How can a binder grip a surface that mixes acidic side chains, nonpolar patches and strand backbone? Charges and hydrogen-bonding groups give up water when they are buried and need partners in return, while nonpolar groups need a close fit. The target here is an OST-HTH/LOTUS domain-containing protein from Actinomycetes, possibly just one domain of it, and the binder is a nanobody. All structures and binding effects come from computation, not from experiment.

Target sequence: MGITEKPDPRRSAAELKQDTGLVTLLRSAVDATSDEDGWAPLAAVGNIILKRRPDFDARNYGYPKLSGLIEATTLFQVDRCSVGAGKPAVVYVLDDRQRTEPGLRAGQ

Starting nanobody: EVQLVESGGGLVQAGGSLRLSCVASGIDDLSLMMAWYRQPPGNERDWVATIGSTTTRYADSVKGRFTVSRDNAKNTLYLQMNSLEPEDTATYYCWDKIRKIWGQGTLVTVSS

Backbone model:
Amino acid sequence: MGITEKPDPRRSAAELKQDTGLVTLLRSAVDATSDEDGWAPLAAVGNIILKRRPDFDARNYGYPKLSGLIEATTLFQVDRCSVGAGKPAVVYVLDDRQRTEPGLRAGQ
Amino acid sequence: EVQLVESGGGLVQAGGSLRLSCVASGIDDLSLMMAWYRQPPGNERDWVATIGSTTTRYADSVKGRFTVSRDNAKNTLYLQMNSLEPEDTATYYCWDKIRKIWGQGTLVTVSS
């Protein structure tokens, strides 16, 4: 029973951040689809990315999904929220440059 | 079924303070993403504040005066409003951003 799976050549956070074309694409897509509060629905982000770059594919960066690629950049916060049994999770993305006060969550 | 009910609104003089509450029922926990909006008389609903898992964000018009918080043990979202101005007069709504559910609203009137 050997190791039959190899990690793909996933790009690291440093490598992803050096790709200024990728970073610009992701940030502009989040900005174009965010609500007034800065949070953007991932589905809308993905739609804008494909409209601007029809050949875009997170798998080319070694990530099976856009959400994983976005998290891997460390430039965004990703919230995955279950809304109940049988419902798909809703995923939101926030550009970390828009965070203002870490730790101002509920006091209990 | 999930319901959101705001309370704590009322009439207050400029410079005063109020704390609004939004109680969620029909769920075990508040959503990770909750927000406050307000609708001034005769105007559209405007964003006020959002609380996420690790962040809070505020509209520029309320930054430094309002604080959003939550108490998960009580399934309650709060908005502490200080240094109130007449322009803060509005019906305030809580918003469950994940479930897409609005509360019924609570009226805040700030008199000069």

Numbering runs sequentially along each chain, not by an antibody scheme. Each variant is built on, and compared with, the best design so far, called the incumbent.

## R57->F and Y58->E

Problem: In the binder's CDR2, R57 lies against target D37 and Q98 and hydrogen bonds to their backbones, while Y58 has no steady contact. Do R57->F and Y58->E make a stronger binder, a weaker one, or no change?

Solution: A weaker binder is predicted, with no reliable pose. Phenylalanine cannot donate arginine's hydrogen bonds, and glutamate adds negative charge to a loop facing an acidic site. Either could be responsible.

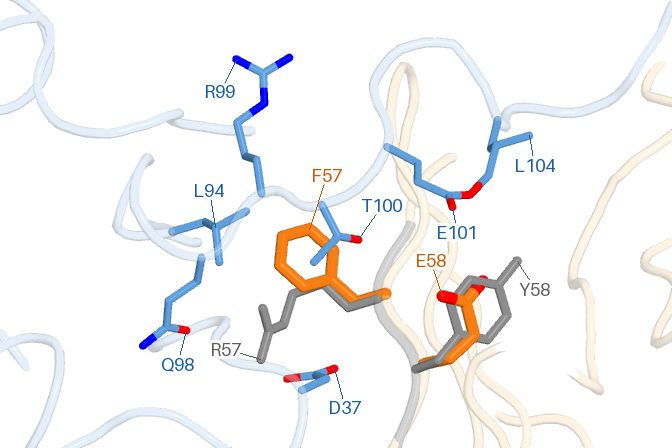
R57->F and Y58->E laid onto the earlier pose near target D37, L94 and Q98, with old side chains gray, new ones orange and target residues blue. Dashes in these pictures mark polar contacts in a single prediction; the text follows the consensus of the predictions, so the two can differ.

## R57->E

Problem: Does R57->E alone, reversing the charge of the binder residue beside target D37 and Q98, favour or disfavour binding?

Solution: It does neither, by prediction, and the incumbent stays. The pose shifts and E57 rests against target L94. A positive charge therefore seems dispensable here, perhaps because another long side chain can find a different contact.

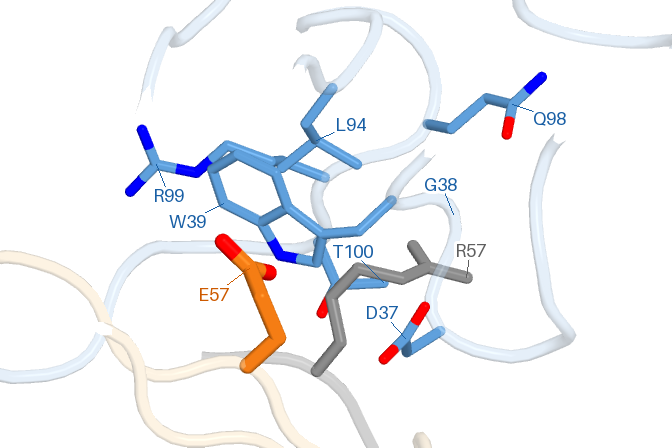
R57->E near target D37, W39, L94 and Q98.

## T50->H and I51->Y

Problem: In CDR2, T50 touches and hydrogen bonds to target D37, and I51 has no lasting contact. Do T50->H and I51->Y affect binding?

Solution: They seem to: predicted binding weakens greatly, and no dependable pose emerges. Histidine may be too bulky beside target D37, or tyrosine may disturb the nanobody's own packing.

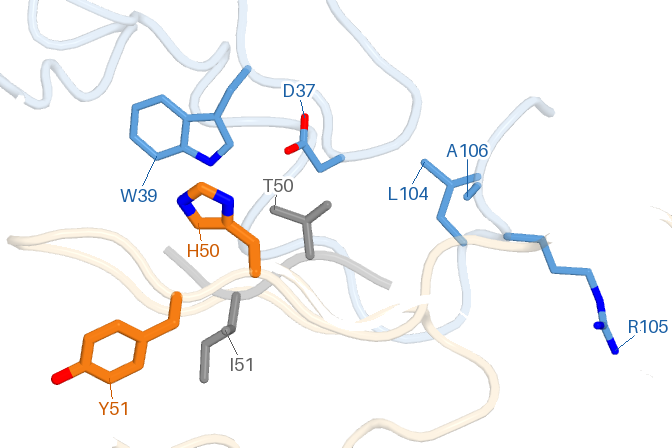
T50->H and I51->Y with target D37 and W39.

## R57->K and K97->D

Problem: In CDR3, K97 forms salt bridges with target D35 and D37, lies against W39 and Y92, and bonds to Y92 through its backbone. Is binding gained or reduced with K97->D plus R57->K, at the binder's contact with target D37 and Q98?

Solution: Sharply reduced, in the model, with no trustworthy pose. The likelier culprit is D97, which puts an acid where two target acids had a positive partner, though the pair does not isolate it.

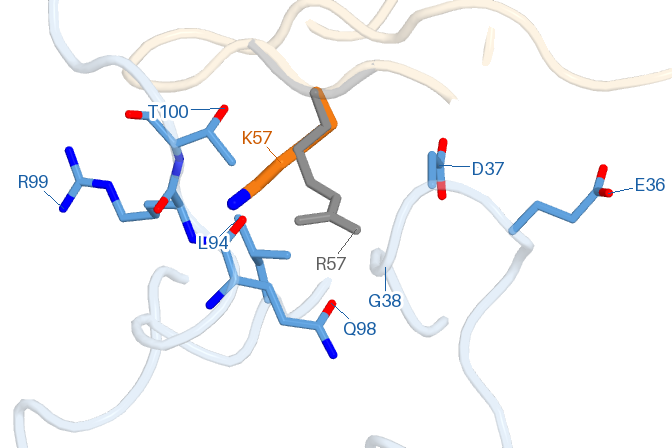
R57->K laid onto the earlier pose near target D37, L94 and Q98.

## R57->Y and K97->R

Problem: Binder R57 bonds to the target backbone, and binder K97 pairs with target D35 and D37. Would R57->Y with K97->R hurt binding?

Solution: Yes, it is predicted to hurt badly, and the pose is unresolved. Arginine keeps the charge at 97, but its broad tip may not fit where lysine's does. The ring at 57 could equally be at fault.

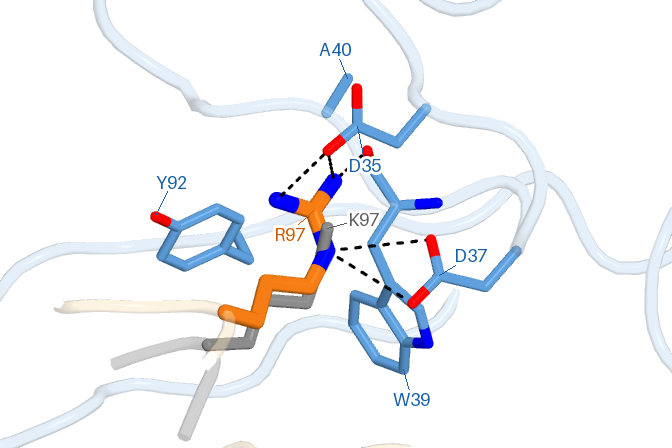
K97->R with target D35, D37, W39 and Y92.

## D29->Y

Problem: In CDR1, D29 has no steady contact with the target. How does the D29->Y variant fare against the incumbent?

Solution: It fares better in the prediction and becomes the incumbent. Y29 makes no steady contact in this model either, so contacts do not explain the gain. Shedding a negative charge may help against an acidic site.

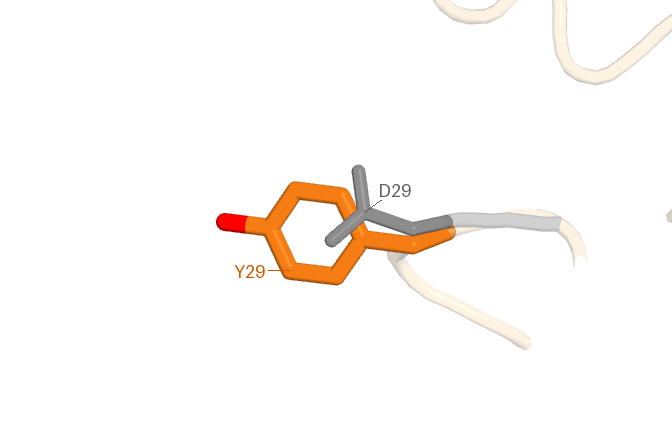
D29->Y, with the old binder laid onto the new pose and no target residue close enough to draw.

## I98->L

Problem: In CDR3, I98 nestles against target C81, V83 and Y92. Does I98->L give a stronger binder, a weaker one, or no change?

Solution: A stronger binder is predicted, and L98 is carried forward with Y29. Leucine touches target V90 instead. In CDR2, S53 gains a hydrogen bond to the backbone of target R80, and the backbones of T54 and T55 bond to target D79. Moving the side chain's branch point may let the binder settle better against that strand.

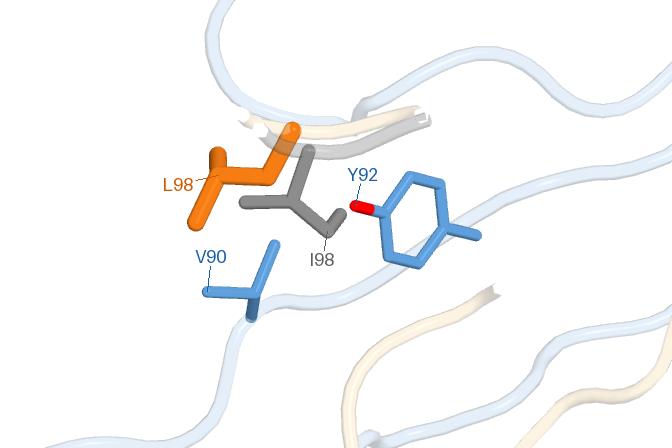
I98->L near target V90 and Y92, with the old binder laid onto the new pose.

## T50->V

Problem: Binder T50 hydrogen bonds to target D37. Does T50->V, which swaps its hydroxyl for a methyl, favour or disfavour binding?

Solution: It disfavours predicted binding. V50 touches target D37 and W39 but cannot form the bond. Binder T55 and R57 also lose packing on target D79 and W39 respectively, and binder K63 loses its bond to target T100. Since valine is nearly threonine's shape, the hydroxyl probably matters.

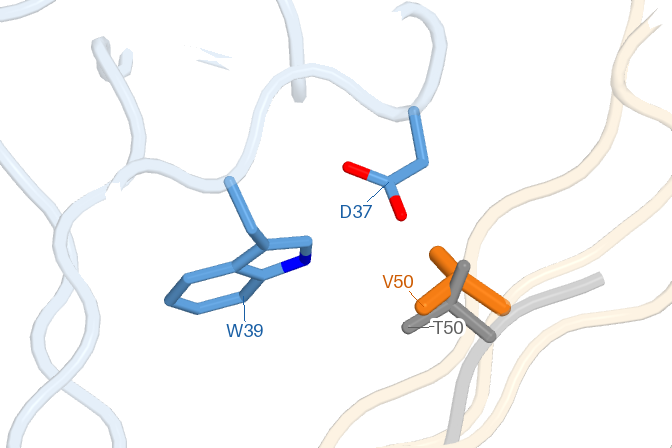
T50->V beside target D37 and W39.

## Y29->E

Problem: In the present incumbent, binder Y29 has come to rest against target V83. Does Y29->E affect binding?

Solution: It seems to: computed binding weakens greatly. E29 finds no steady partner, and binder T54 and T55 lose their backbone bonds to target D79. Both acids seen at 29 trail tyrosine, suggesting that an uncharged ring better suits this largely nonpolar target loop.

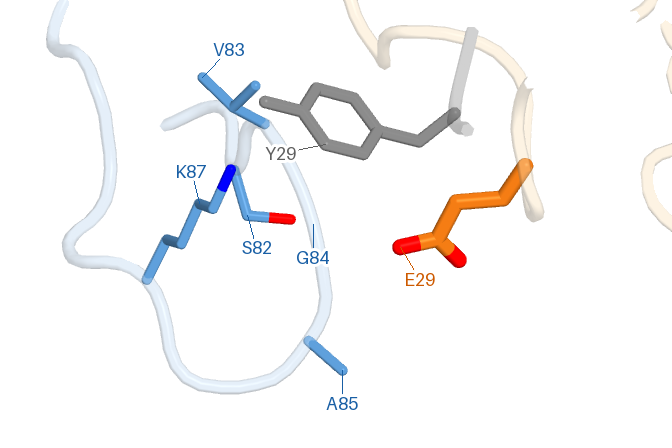
Y29->E near target V83, G84 and K87.

## S31->G

Problem: In CDR1, S31 hydrogen bonds to the backbone of target S82. Is binding gained or reduced with S31->G?

Solution: Neither; the prediction is about unchanged, and S31 stays. Glycine only grazes target C81 and S82, and binder K63 loses its bond to target T100. The serine's bond apparently adds little, perhaps because water serves as well.

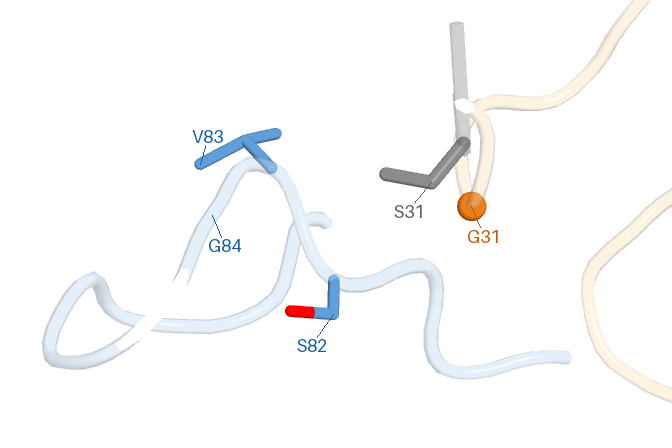
S31->G near target S82, V83 and G84.

## G52->N and S53->D

Problem: In CDR2, G52 just brushes target D79 and C81. Its neighbour S53 lies against target C81 and hydrogen bonds to D79 and the R80 backbone. Would G52->N with S53->D hurt binding?

Solution: Yes, it is expected to hurt a great deal. N52 bonds to target D79, but D53 hardly reaches it, and binder T54 and T55 lose their bonds to it. New contacts, from binder T55 to target Q77 and binder L98 to target C81 and Y92, do not compensate. Added bulk or repulsion from D79 may displace the loop.

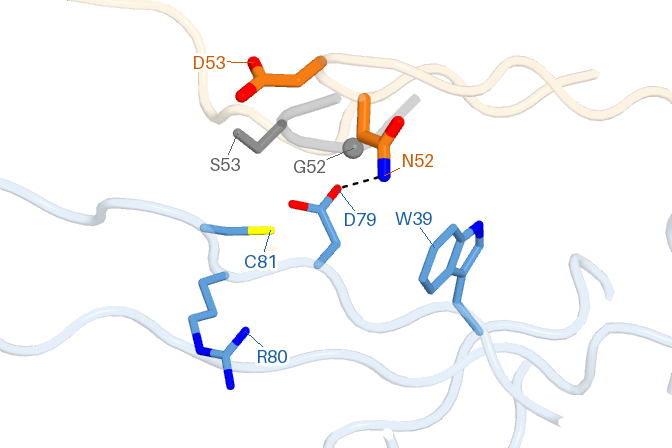
G52->N and S53->D with target D79, R80 and C81.

## S53->T

Problem: Binder S53 sits along target D79, R80 and C81. How does S53->T, which adds only a methyl group, fare against the incumbent?

Solution: It fares far worse in the model. T53 bonds to target D79, and binder Y29 gains a bond to the target G84 backbone. However, position 53 loses target R80 and C81, and binder T54 and T55 again lose their bonds to D79. The fit here appears too tight for a branched side chain.

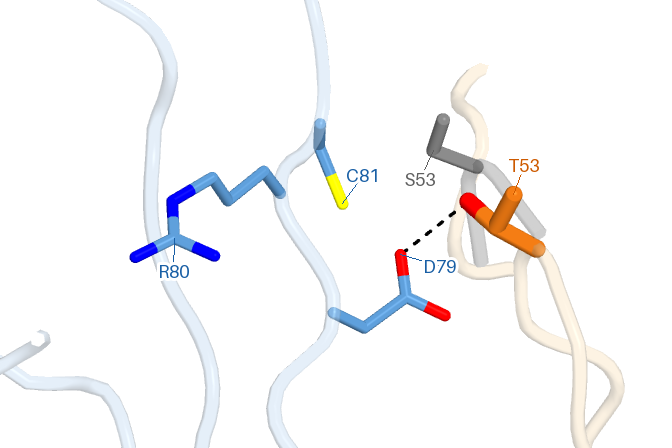
S53->T beside target D79, R80 and C81.

## K97->W

Problem: Binder K97 pairs with target D35 and D37, bonds to the W39 backbone and leans on Y92. Does K97->W make a stronger binder, a weaker one, or no change?

Solution: A much weaker binder is predicted, without a credible pose. This replacement isolates position 97. Despite the aromatic neighbours, a bulky neutral ring probably cannot stand in for a slim chain that delivers positive charge to two acids.

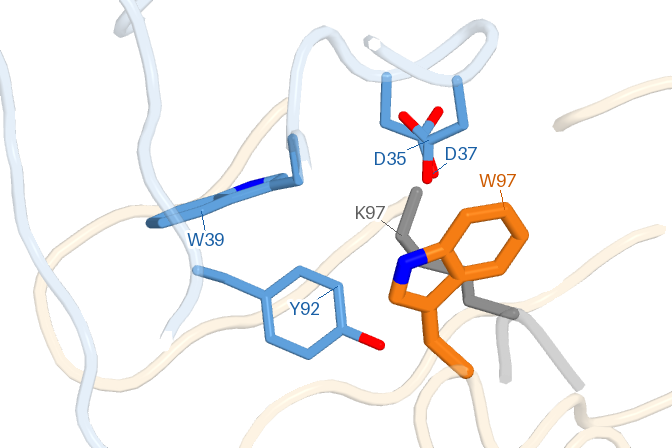
K97->W among target D35, D37, W39 and Y92.

## S31->V and L32->E

Problem: In CDR1, S31 bonds to the backbone of target S82, and L32 touches target V83. Do S31->V and L32->E favour or disfavour binding?

Solution: They favour predicted binding, and both enter the incumbent. V31 takes over the contact with target V83. E32 lies against target C81 and S82 and bonds to the S82 backbone through both its own backbone and its side chain. Binder T50 gains contact with target W39, while binder M33, S53 and K63 lose contacts with target D79, R80 and T100 respectively. The two positions seem to trade nonpolar and polar roles, and neither can be credited alone.

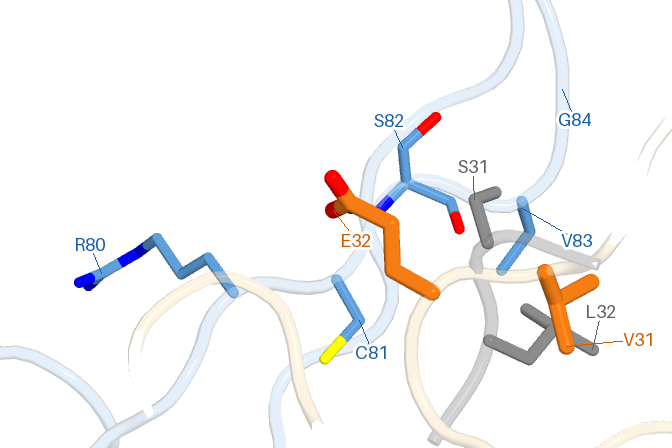
S31->V and L32->E along target C81, S82 and V83.

## T50->R

Problem: Binder T50 bonds to target D37 and now also touches W39. Does T50->R affect binding?

Solution: It seems to: modelled binding weakens severely, and no convincing pose is found. Arginine could in principle pair with target D37, but there is probably no room for it, as the histidine variant also suggests.

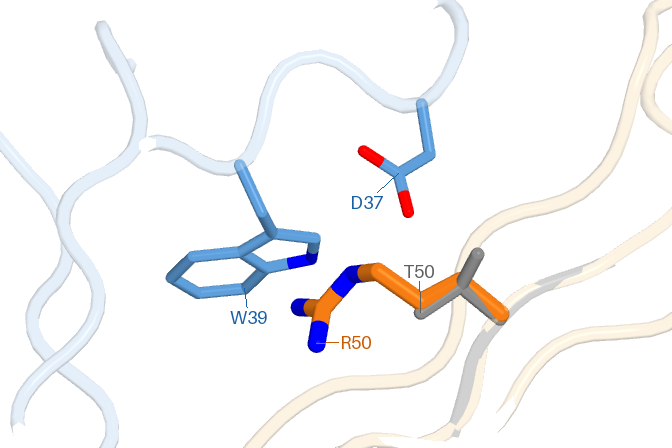
T50->R laid onto the earlier pose beside target D37 and W39.

## T55->N

Problem: In CDR2, T55 touches target W39 and D79 and bonds to D79 through backbone and side chain. Is binding gained or reduced with T55->N?

Solution: Neither; it is predicted to be about the same, so T55 stays. N55 keeps those bonds and the W39 contact. Binder M33 regains target D79, while binder Y29 loses a bond to target K87. Either small polar side chain seems able to serve D79.

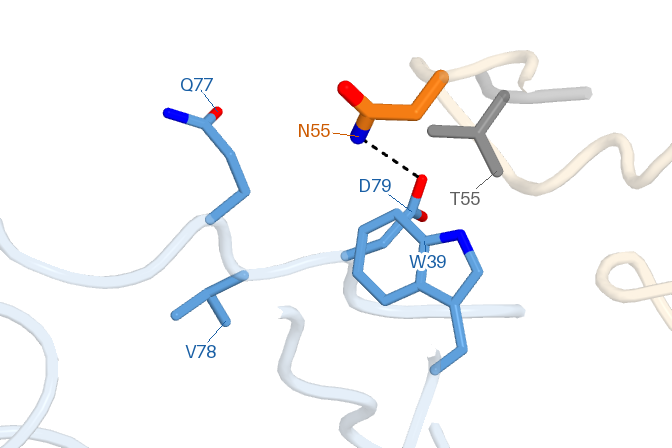
T55->N near target W39, Q77 and D79.

## R57->G

Problem: Binder R57 now bonds to the backbone of target D37 and lies across W39 and L94. Would R57->G hurt binding?

Solution: Yes, it is predicted to hurt. G57 makes no steady contact, and binder T50 loses its contact with target W39. Since glutamate was tolerated in the starting design, the loss of a long side chain may matter more than the loss of charge.

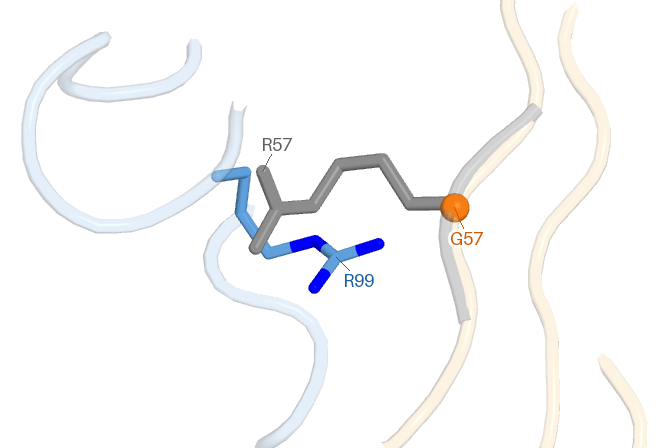
R57->G near target R99, with the old binder laid onto the new pose.

## The resulting design

The best design carries D29->Y, S31->V, L32->E and I98->L. It is predicted to bind far better than the start, with a confidently modelled interface.

Final nanobody: EVQLVESGGGLVQAGGSLRLSCVASGIDYLVEMMAWYRQPPGNERDWVATIGSTTTRYADSVKGRFTVSRDNAKNTLYLQMNSLEPEDTATYYCWDKLRKIWGQGTLVTVSS

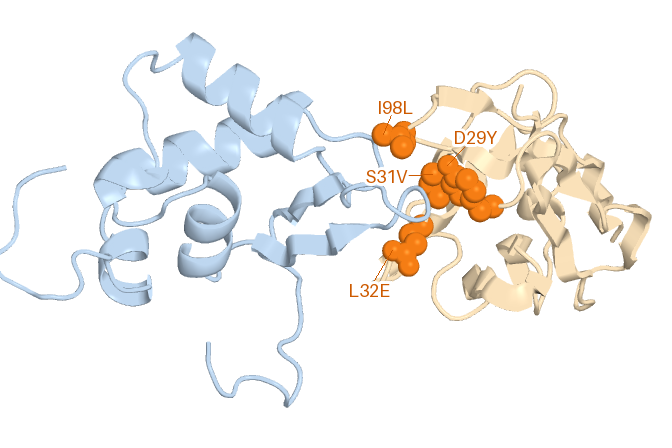
The whole final complex, with the target pale blue, the binder pale orange and side chains that differ from the start as orange spheres.

## What this target wants

At the target's acidic D35 and D37, the predictions favour lysine at binder position 97 and threonine at 50, small and able to hydrogen bond. Binder M33 and W47 supply packing, on target W39, C81 and Y92 and on target E36 and D37 respectively, though neither was varied. Binder position 57 seems to want a long, flexible side chain reaching target L94.

Along target D79 to C81, the models favour a compact CDR2, with G52, serine at 53, threonine or asparagine at 55, and backbone bonds to D79. Around target V83, they favour tyrosine at binder position 29, leucine at 98, and valine at 31 together with glutamate at 32, which bonds to the target S82 backbone.

The predictions argue against acids at binder position 29, replacing K97, adding bulk at 50 or 53, removing the hydroxyl at 50, and glycine at 57. A new hydrogen bond is a poor trade if it costs CDR2 its hold on target D79.